# Side-chain chemistry at an antibody interface with a cyanobacterial transposase

The surface covered by the binder was a glutamate-rich helix and the neighbouring strands of an IS200/IS605 family transposase from Cyanobacteriota. The binder was an antibody Fv, numbered here sequentially along each chain.

Target sequence: MKYSLNKGRSCVYKISLHLVFVTKYRKCAITPEMLEVMEECMGSICEGMECQLEEFNGEADHVHLLVDLSPKVAPSVLVNSLKSVSSRKMRQQFGKHLSQFYWGKPQFWSKAYCAVSTGGAPMRVVKRYIQNQDTPLAPPNHRFGRGMRG

Starting design: VH: EVQLVESGGGVVQPGRSLRLSCAASGFTFSDSRMHWVRQAPGKGLEWVAVISTFSVLIYYADSVKGRFTISRDNSKSTLYLQMNNLRAEDTAVYYCARRERNYGFGFSRLRQYLDYWGQGTLVTVSS VL: QSVLTQPPSVSAAPGQKVTISCSGSSSKLRRRRMSWYQQLPGTAPKLLIYDNNKRPSGIPDRFSGSKSGTSATLGITGLQTGDEADYYCGTYDASTKSLVFGGGTKLTVL

Predicted complex (target, then binder):
């Protein structure tokens, strides 16, 4: 795989960040329609911070992002914006659906997240992190072939 | 093979309406974001509108916002553009175009380009 | 405002090399992936280059793309008369949710 390098004012850089966000209580609350809105929302947030959302994927209880990170941006600042803005967007647009999982409370993401930098972690490390999250309250076989599907 | 065929263009008077269709084949239409792009005679490309696979994301160029409505029928693999209150500056060839969604090695890749275009349909707005 | 600027025309003889530039003033362009479209006379646009420098299947390797900072370049070597076309750069603006195209460059092969 060839990496494209970015050129800043005084440097050449490529900083990739793998992020995993898991739903609060690991609820299977994410639908395919929600993933479309979420991908767009997170892409817009990344671009507004001079970053780029390179890849996005999701299941009913988590999402996985690959972000080309600006060296000017602390990963924690980016993560906070991604989680808070997307949580508000999900509650705004899909609030009726989410009420069956969170009973109208302003919750969506777990407080914890996984972040792995540069060169990409082996997929095994990322998958182990996801598997080690809280056990879902719903059956684990929520039925995704290509991201989220019914 | 991917095919996109636009229809519904024609000559109309200012203030009138026209509905364009784009019939899609050769790919899973319900997996793709669809766009309209127009080109006035002798001019460059101007993006018009986008609709996502589930129609939950719909955006318009400022020049058409409030007058044009993009829609899709996934069961018929067809994209639509309802154009109301047409103006002379809406005269153009209208192309439908696909923004491919691609699943890579464990991840879906964000596409930032239009990989297939129809041949276009001409809309002429003149009195 | 994201405006992509291209020269209105370029020309070169068959067998020669030509480059077509595409630049913008927004710093957000540093990270945006650029695409290029070829529009032969009387036809619809066709994707020529994506992700700054990648070619779709069926595009010969004499077409190349590069990007540095907020500027992108399309290179065409071994020019043929069939390359005479309009060329557009483009990118997706995730903040405004729109596709942005350059004004186009007419390539004449003399």
């Amino acid at each position: 795989m060839k990496y494209s390098l970015n050129k800043g004012r005084s440097c050449v850089y490529k900083i990739s960040l793998h992020l995993v966000f898991v739903t609060k209580y690991r609820k299977c609350a994410i639908t395919p329609e929600m993933l479309e809105v979420m991908e767009e929302c997170m892409g817009s947030i990344c671009e507004g911070m001079e970053c780029q959302l390179e890849e996005f994927n999701g299941e009913a209880d988590h999402v996985h992002l690959l972000v080309d990170l600006s060296p000017k941006v602390a990963p924690s600042v980016l993560v906070n914006s991604l989680k808070s803005v997307s949580s508000r967007k999900m509650r705004q647009q899909f609030g009726k659906h989410l009420s069956q999982f969170y009973w109208g409370k302003p919750q969506f993401w777990s407080k914890a997240y996984c972040a792995v930098s540069t060169g990409g972690a082996p997929m095994r490390v990322v998958k182990r992190y996801i598997q080690n999250q809280d056990t879902p309250l719903a059956p684990p076989n929520h039925r995704f072939g290509r991201g989220m599907r019914g | 093979e991917v095919q996109l065929v636009e229809s519904g263009g024609g000559v109309v008077q200012p203030g009138r309406s026209l509905r364009l269709s784009c019939a899609a084949s050769g790919f899973t239409f319900s997996d793709s974001r669809m766009h309209w792009v127009r080109q006035a005679p002798g001019k460059g490309l101007e993006w018009v509108a986008v609709i996502s696979t589930f129609s939950v994301l719909i955006y318009y160029a400022d020049s058409v916002k409030g007058r044009f409505t993009i829609s899709r029928d996934n069961s018929k693999s067809t994209l639509y553009l309802q154009m109301n209150n047409l103006r002379a500056e809406d005269t153009a060839v209208y192309y439908c175009a696909r923004r491919e969604r691609n699943y890579g090695f464990g991840f879906s890749r964000l596409r930032q380009y239009l990989d297939y275009w129809g041949q276009g349909t001409l809309v002429t707005v003149s009195s | 405002q994201s405006v992509l600027t291209q020269p209105p025309s370029v020309s070169a003889a068959p067998g020669q090399k030509v480059t077509i530039s595409c630049s913008g003033s927004s710093s957000k362009l540093r990270r945006r992936r650029m695409s290029w479209y070829q529009q032969l006379p009387g036809t619809a646009p066709k994707l020529l280059i994506y992700d700054n420098n990648k070619r779709p299947s069926g595009i010969p390797d004499r077409f190349s793309g590069s990007k540095s900072g907020t500027s992108a370049t399309l290179g065409i070597t071994g020019l043929q008369t069939g390359d005479e076309a309009d060329y557009y750069c483009g990118t997706y603006d995730a903040s405004t949710k729109s596709l942005v195209f350059g004004g186009g460059t007419k390539l004449t092969v003399l």

At the outset, heavy-chain CDR-H2 lay along the target helix from Pro32 to Glu40, while CDR-H3 reached the strand bearing Leu53 and Glu54. Light-chain arginines formed salt bridges with the target's Glu47, Glu54 and Asp68.

All structures and outcomes below came from computational prediction, and none was measured in an assay. Each candidate was made from, and compared with, the best design at that point, called the working design.

## 1. Heavy-chain Phe54Leu and Gln112Arg

Binding after heavy-chain Phe54Leu and Gln112Arg was predicted to be stronger. In CDR-H2, leucine kept phenylalanine's contacts with target Pro32, Glu33 and Glu36, including a backbone hydrogen bond to Glu36. In CDR-H3, Gln112 had only grazed target Gln52, whereas the longer arginine hydrogen-bonded to the backbone of Leu53. Its positive charge plausibly suited the acidic surroundings, although this candidate alone could not apportion credit. Both changes entered the working design.

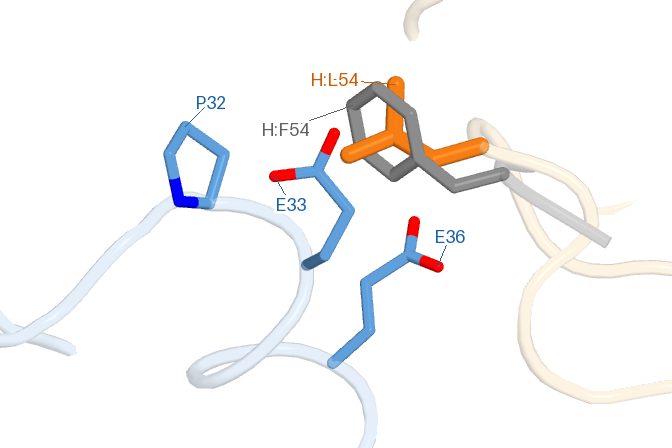
Heavy-chain Phe54Leu, with the old side chain in gray, the new one in orange, and target Pro32, Glu33 and Glu36 in blue. In every panel, a dashed line is a polar contact in that particular model; a bond that most other predictions lack is treated as absent in the text.

## 2. Heavy-chain Ser52Asn and light-chain Arg33Val

With heavy-chain Ser52Asn and light-chain Arg33Val, the modelled grip on the target was looser than before. Asparagine preserved serine's hydrogen bond to target Glu36, but nearby heavy-chain Leu54 lost its hold on Pro32 and Glu36. In CDR-L1, the short, uncharged valine gave up arginine's salt bridge to target Glu54 and found no replacement. Either disturbance could have been responsible, and neither change was kept.

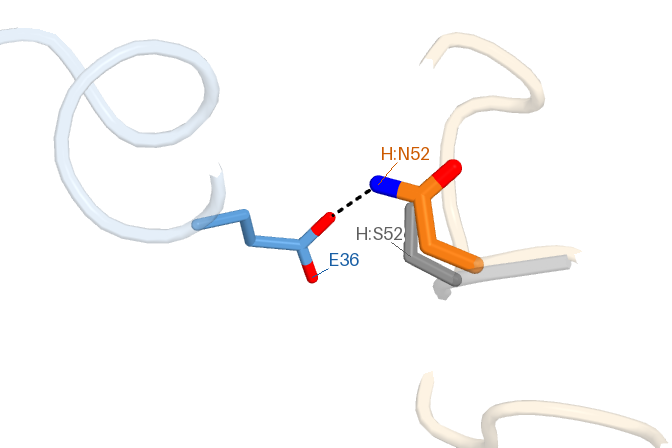
Heavy-chain Ser52Asn beside target Glu36.

## 3. Heavy-chain Leu54Phe

Engineered into the working design, heavy-chain Leu54Phe roughly preserved predicted binding. The pose shifted, yet the restored phenylalanine met the same target residues as leucine: Pro32, Glu33 and Glu36. Because Arg112 remained, this reversion suggested that the arginine had supplied most of the earlier gain, and that either hydrophobic side chain served at position 54. Leucine stayed.

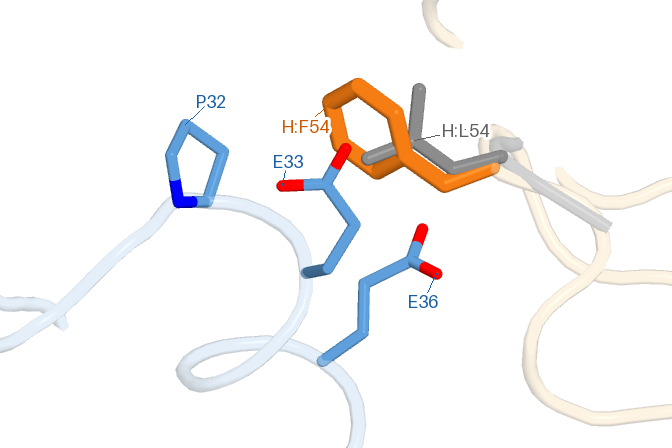
Heavy-chain Leu54Phe near target Pro32, Glu33 and Glu36, with the old binder laid onto the new pose.

## 4. Heavy-chain Leu54Gly and light-chain Arg30His

The candidate carrying heavy-chain Leu54Gly and light-chain Arg30His looked, in the prediction, like a worse binder than the working design. Glycine retained the backbone hydrogen bond to target Glu36 but had no side chain to cover the start of the helix. Light-chain Arg30 had lacked a stable partner, and histidine merely brushed target Asn6 and Lys7. Heavy-chain Tyr103 gained contacts with the helix, evidently without compensating. The lost packing was a plausible but unisolated cause, and both changes were dropped.

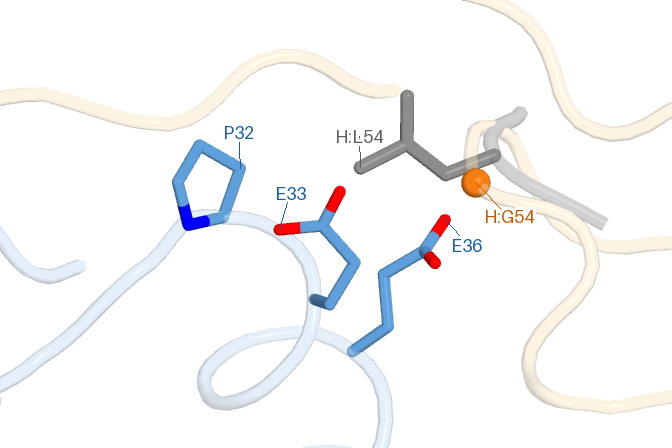
Heavy-chain Leu54Gly with target Pro32, Glu33 and Glu36.

## 5. Heavy-chain Thr53Val and Arg109Phe

When heavy-chain Thr53Val and Arg109Phe were computed against the working design, the outcome was negative for binding. Valine resembles threonine in shape but lacks its hydroxyl, so the side-chain hydrogen bond to target Glu36 disappeared while the backbone one survived. In CDR-H3, phenylalanine rested against target Glu55 as arginine had, but without a complementary charge. Each change thus removed a polar group near a glutamate, and neither was retained.

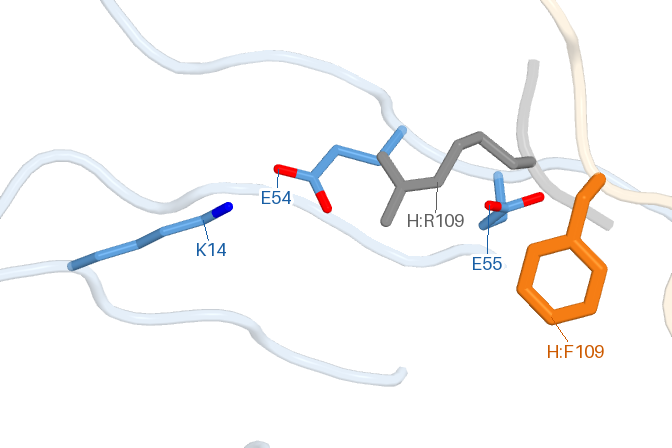
Heavy-chain Arg109Phe with target Lys14, Glu54 and Glu55.

## 6. Heavy-chain Ser52Glu and light-chain Ala94Met

Predicted binding after heavy-chain Ser52Glu and light-chain Ala94Met was far weaker. The candidate could not be placed reliably on the target, so its contacts were unknown. Previously, Ser52 had hydrogen-bonded to target Glu36, and Ala94 in CDR-L3 had sat against target Glu47 and bonded to it through the backbone. Glutamate might have repelled Glu36, and methionine might have crowded the helix. The pair was discarded.

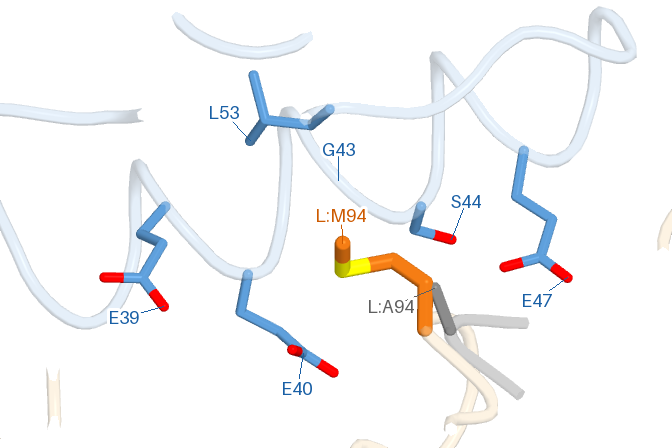
Light-chain Ala94Met near target Glu40, Gly43, Ser44 and Glu47, with the candidate laid onto the earlier design's pose.

## 7. Heavy-chain Gly104Ser and light-chain Arg32Leu

Heavy-chain Gly104Ser with light-chain Arg32Leu gave a looser computed grip than before. Gly104 in CDR-H3 had only skimmed target Asn57, and serine made no lasting contact. In CDR-L1, leucine lay against target Glu47 but could not reproduce arginine's salt bridge. The missing charge pair offered one explanation and reduced CDR-H3 flexibility another. The working design was unchanged.

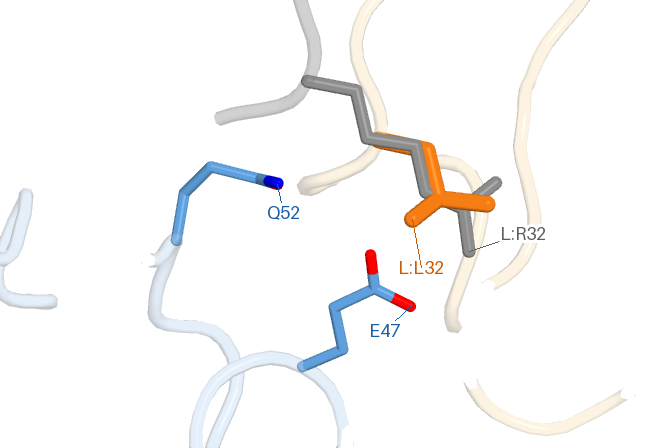
Light-chain Arg32Leu with target Glu47 and Gln52.

## 8. Heavy-chain Arg101Leu and Leu110Phe

Introduced together, heavy-chain Arg101Leu and Leu110Phe greatly loosened predicted binding. Arg101 in CDR-H3 had formed a salt bridge with target Glu39, which leucine scarcely reached. At position 110, phenylalanine kept leucine's contacts with target Glu39, Leu53 and Glu54 and its backbone hydrogen bond to Glu54, but lost Glu55. The lost salt bridge and a bulkier ring between helix and strand may both have contributed. Neither change was adopted.

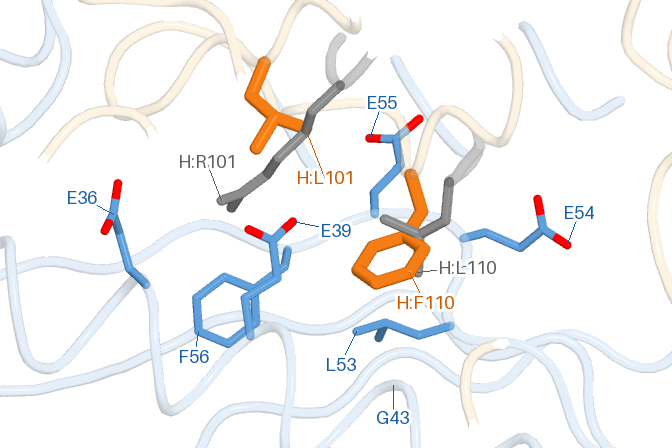
Heavy-chain Leu110Phe and Arg101Leu with target Glu39, Leu53, Glu54 and Glu55.

## 9. Heavy-chain Ser55Gln and Gly104Val

The heavy-chain Ser55Gln and Gly104Val candidate was modelled as a worse binder than the working design and was set aside. Glutamine, like serine, made only glancing contact with target Glu36, and valine lost glycine's faint contact with Asn57. These small differences did not explain the result. Both replacements of Gly104 had now accompanied a decline, hinting that the loop needed glycine's conformational freedom, though neither was tested alone.

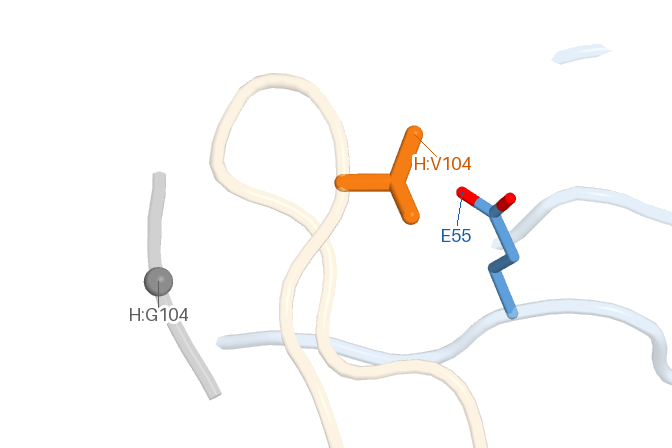
Heavy-chain Gly104Val near target Glu55, with the old binder laid onto the new pose.

## 10. Heavy-chain Leu57Val

Computed against the working design, heavy-chain Leu57Val was positive for binding. The smaller CDR-H2 side chain still touched target Glu36, Val37 and Glu40. Around it, heavy-chain Arg99 gained a salt bridge to Glu40 and light-chain Ala94 met target Gly43, while heavy-chain Tyr59 lost Glu40 and Phe107 lost target Leu65. Trimming the side chain may have let the antibody settle against the helix in a way that improved charge pairing. Val57 joined the working design.

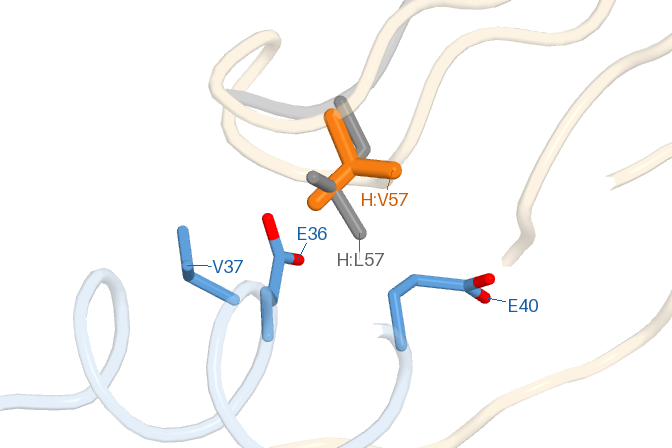
Heavy-chain Leu57Val against target Glu36, Val37 and Glu40.

## 11. Light-chain Arg30Gln

Binding after light-chain Arg30Gln was predicted to be about the same. Glutamine hydrogen-bonded to the backbone of target Lys7, where arginine had made no persistent contact, and heavy-chain Arg101 gained a salt bridge to target Glu36. These additions brought no evident benefit, but the result suggested that a positive charge without a partner was dispensable. The change was not carried forward.

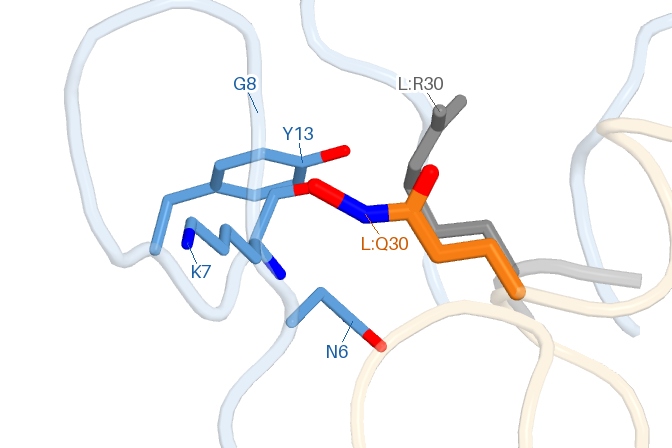
Light-chain Arg30Gln near target Asn6, Lys7, Gly8 and Tyr13.

## 12. Light-chain Met34Ile

The light-chain Met34Ile candidate's predicted grip was neither appreciably tighter nor looser than before. Neither side chain engaged the target from this CDR-L1 position, so the exchange of one hydrophobic residue for another apparently left the interface undisturbed. Methionine was kept.

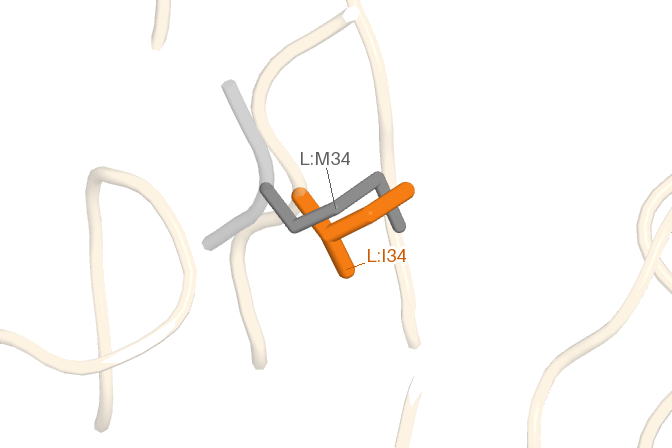
Light-chain Met34Ile, with no target residue close enough to be drawn.

## 13. Heavy-chain Ser55Asp and light-chain Arg30Gln

Built into the working design, heavy-chain Ser55Asp and light-chain Arg30Gln largely preserved computed binding. Aspartate, like serine, stayed at the fringe of target Glu36, perhaps too distant for repulsion to matter. Gln30 did not repeat its bond to target Lys7, and light-chain Lys97 gained a salt bridge to target Glu40. Both altered positions appeared peripheral, and neither change was adopted.

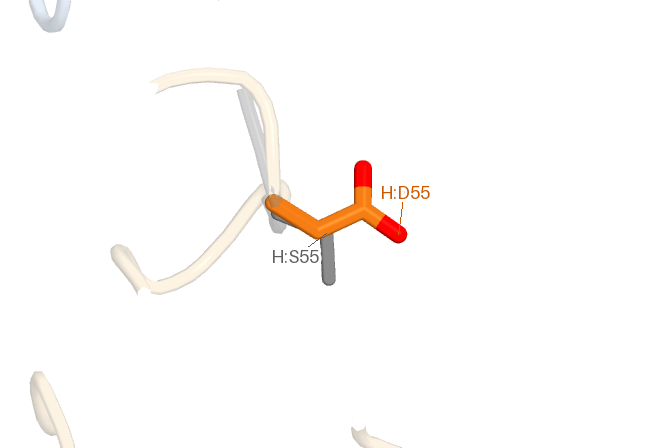
Heavy-chain Ser55Asp, with no target residue near enough to be shown.

## 14. Heavy-chain Arg33His

Heavy-chain Arg33His looked like a worse binder than the working design in the prediction. From CDR-H1, arginine had formed salt bridges with both Glu39 and Glu40 of the target. Histidine, shorter and mostly neutral, held neither, and the pose shifted. A new bridge from heavy-chain Arg101 to target Glu36 did not make up the difference. This single change implied that arginine's reach and charge mattered here, and Arg33 remained.

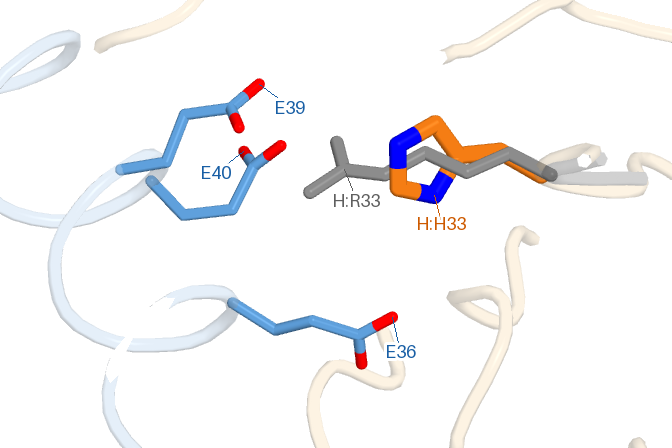
Heavy-chain Arg33His with target Glu36, Glu39 and Glu40.

## 15. Heavy-chain Arg99Tyr

For heavy-chain Arg99Tyr, the computed outcome was negative for binding. Tyrosine forfeited the CDR-H3 salt bridge to target Glu40 and made no stable contact of its own. Heavy-chain Arg112 also lost its hydrogen bond to target Leu53, and light-chain Ala94 left target Gly43. Arg99 therefore seemed both to pair with Glu40 and to help seat neighbouring residues, and it was retained.

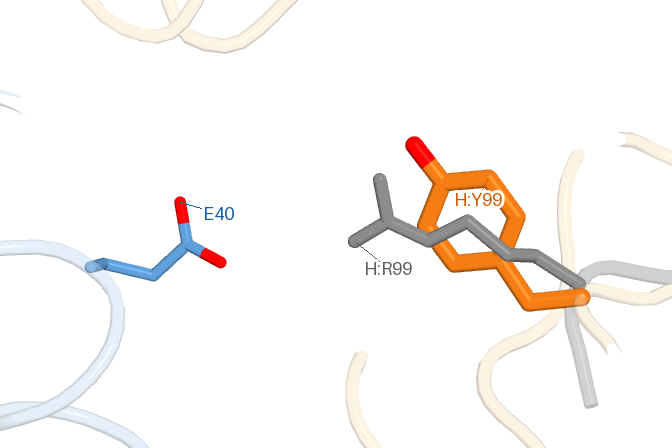
Heavy-chain Arg99Tyr beside target Glu40.

## The resulting design

The best design was candidate 10, which carried heavy-chain Phe54Leu, Leu57Val and Gln112Arg. It was predicted to bind far better than the starting design, with a confidently modelled interface.

Final design: VH: EVQLVESGGGVVQPGRSLRLSCAASGFTFSDSRMHWVRQAPGKGLEWVAVISTLSVVIYYADSVKGRFTISRDNSKSTLYLQMNNLRAEDTAVYYCARRERNYGFGFSRLRRYLDYWGQGTLVTVSS VL: QSVLTQPPSVSAAPGQKVTISCSGSSSKLRRRRMSWYQQLPGTAPKLLIYDNNKRPSGIPDRFSGSKSGTSATLGITGLQTGDEADYYCGTYDASTKSLVFGGGTKLTVL

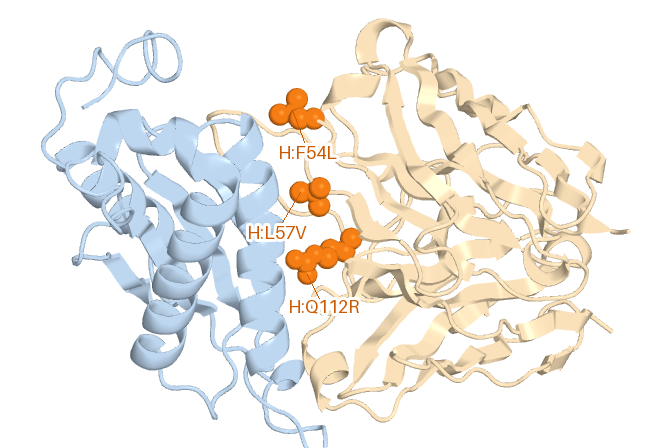
The whole final complex, with the target in pale blue, the binder in pale orange, and side chains that differ from the start as orange spheres.

## What the predictions favored on this target

Above all, the predictions favored arginines placed within reach of target carboxylates. The clearest cases were heavy-chain Arg33, facing Glu39 and Glu40, and Arg99, facing Glu40. Heavy-chain Arg112 appeared valuable for reaching the Leu53 backbone. Paired changes gave less certain support to heavy-chain Arg101 and to light-chain Arg32 and Arg33.

Along the target helix, the favored CDR-H2 offered small hydroxyl-bearing residues to Glu36 at heavy-chain positions 52 and 53, leucine or phenylalanine at 54, and valine rather than leucine at 57. Heavy-chain position 55 and light-chain positions 30 and 34 tolerated some substitutions without gain.

The main thing to avoid was replacing a salt-bridging arginine with a neutral residue. More tentatively, the predictions argued against negative charge at heavy-chain position 52, replacement of heavy-chain Gly104, and added bulk at heavy-chain Leu110 or light-chain Ala94.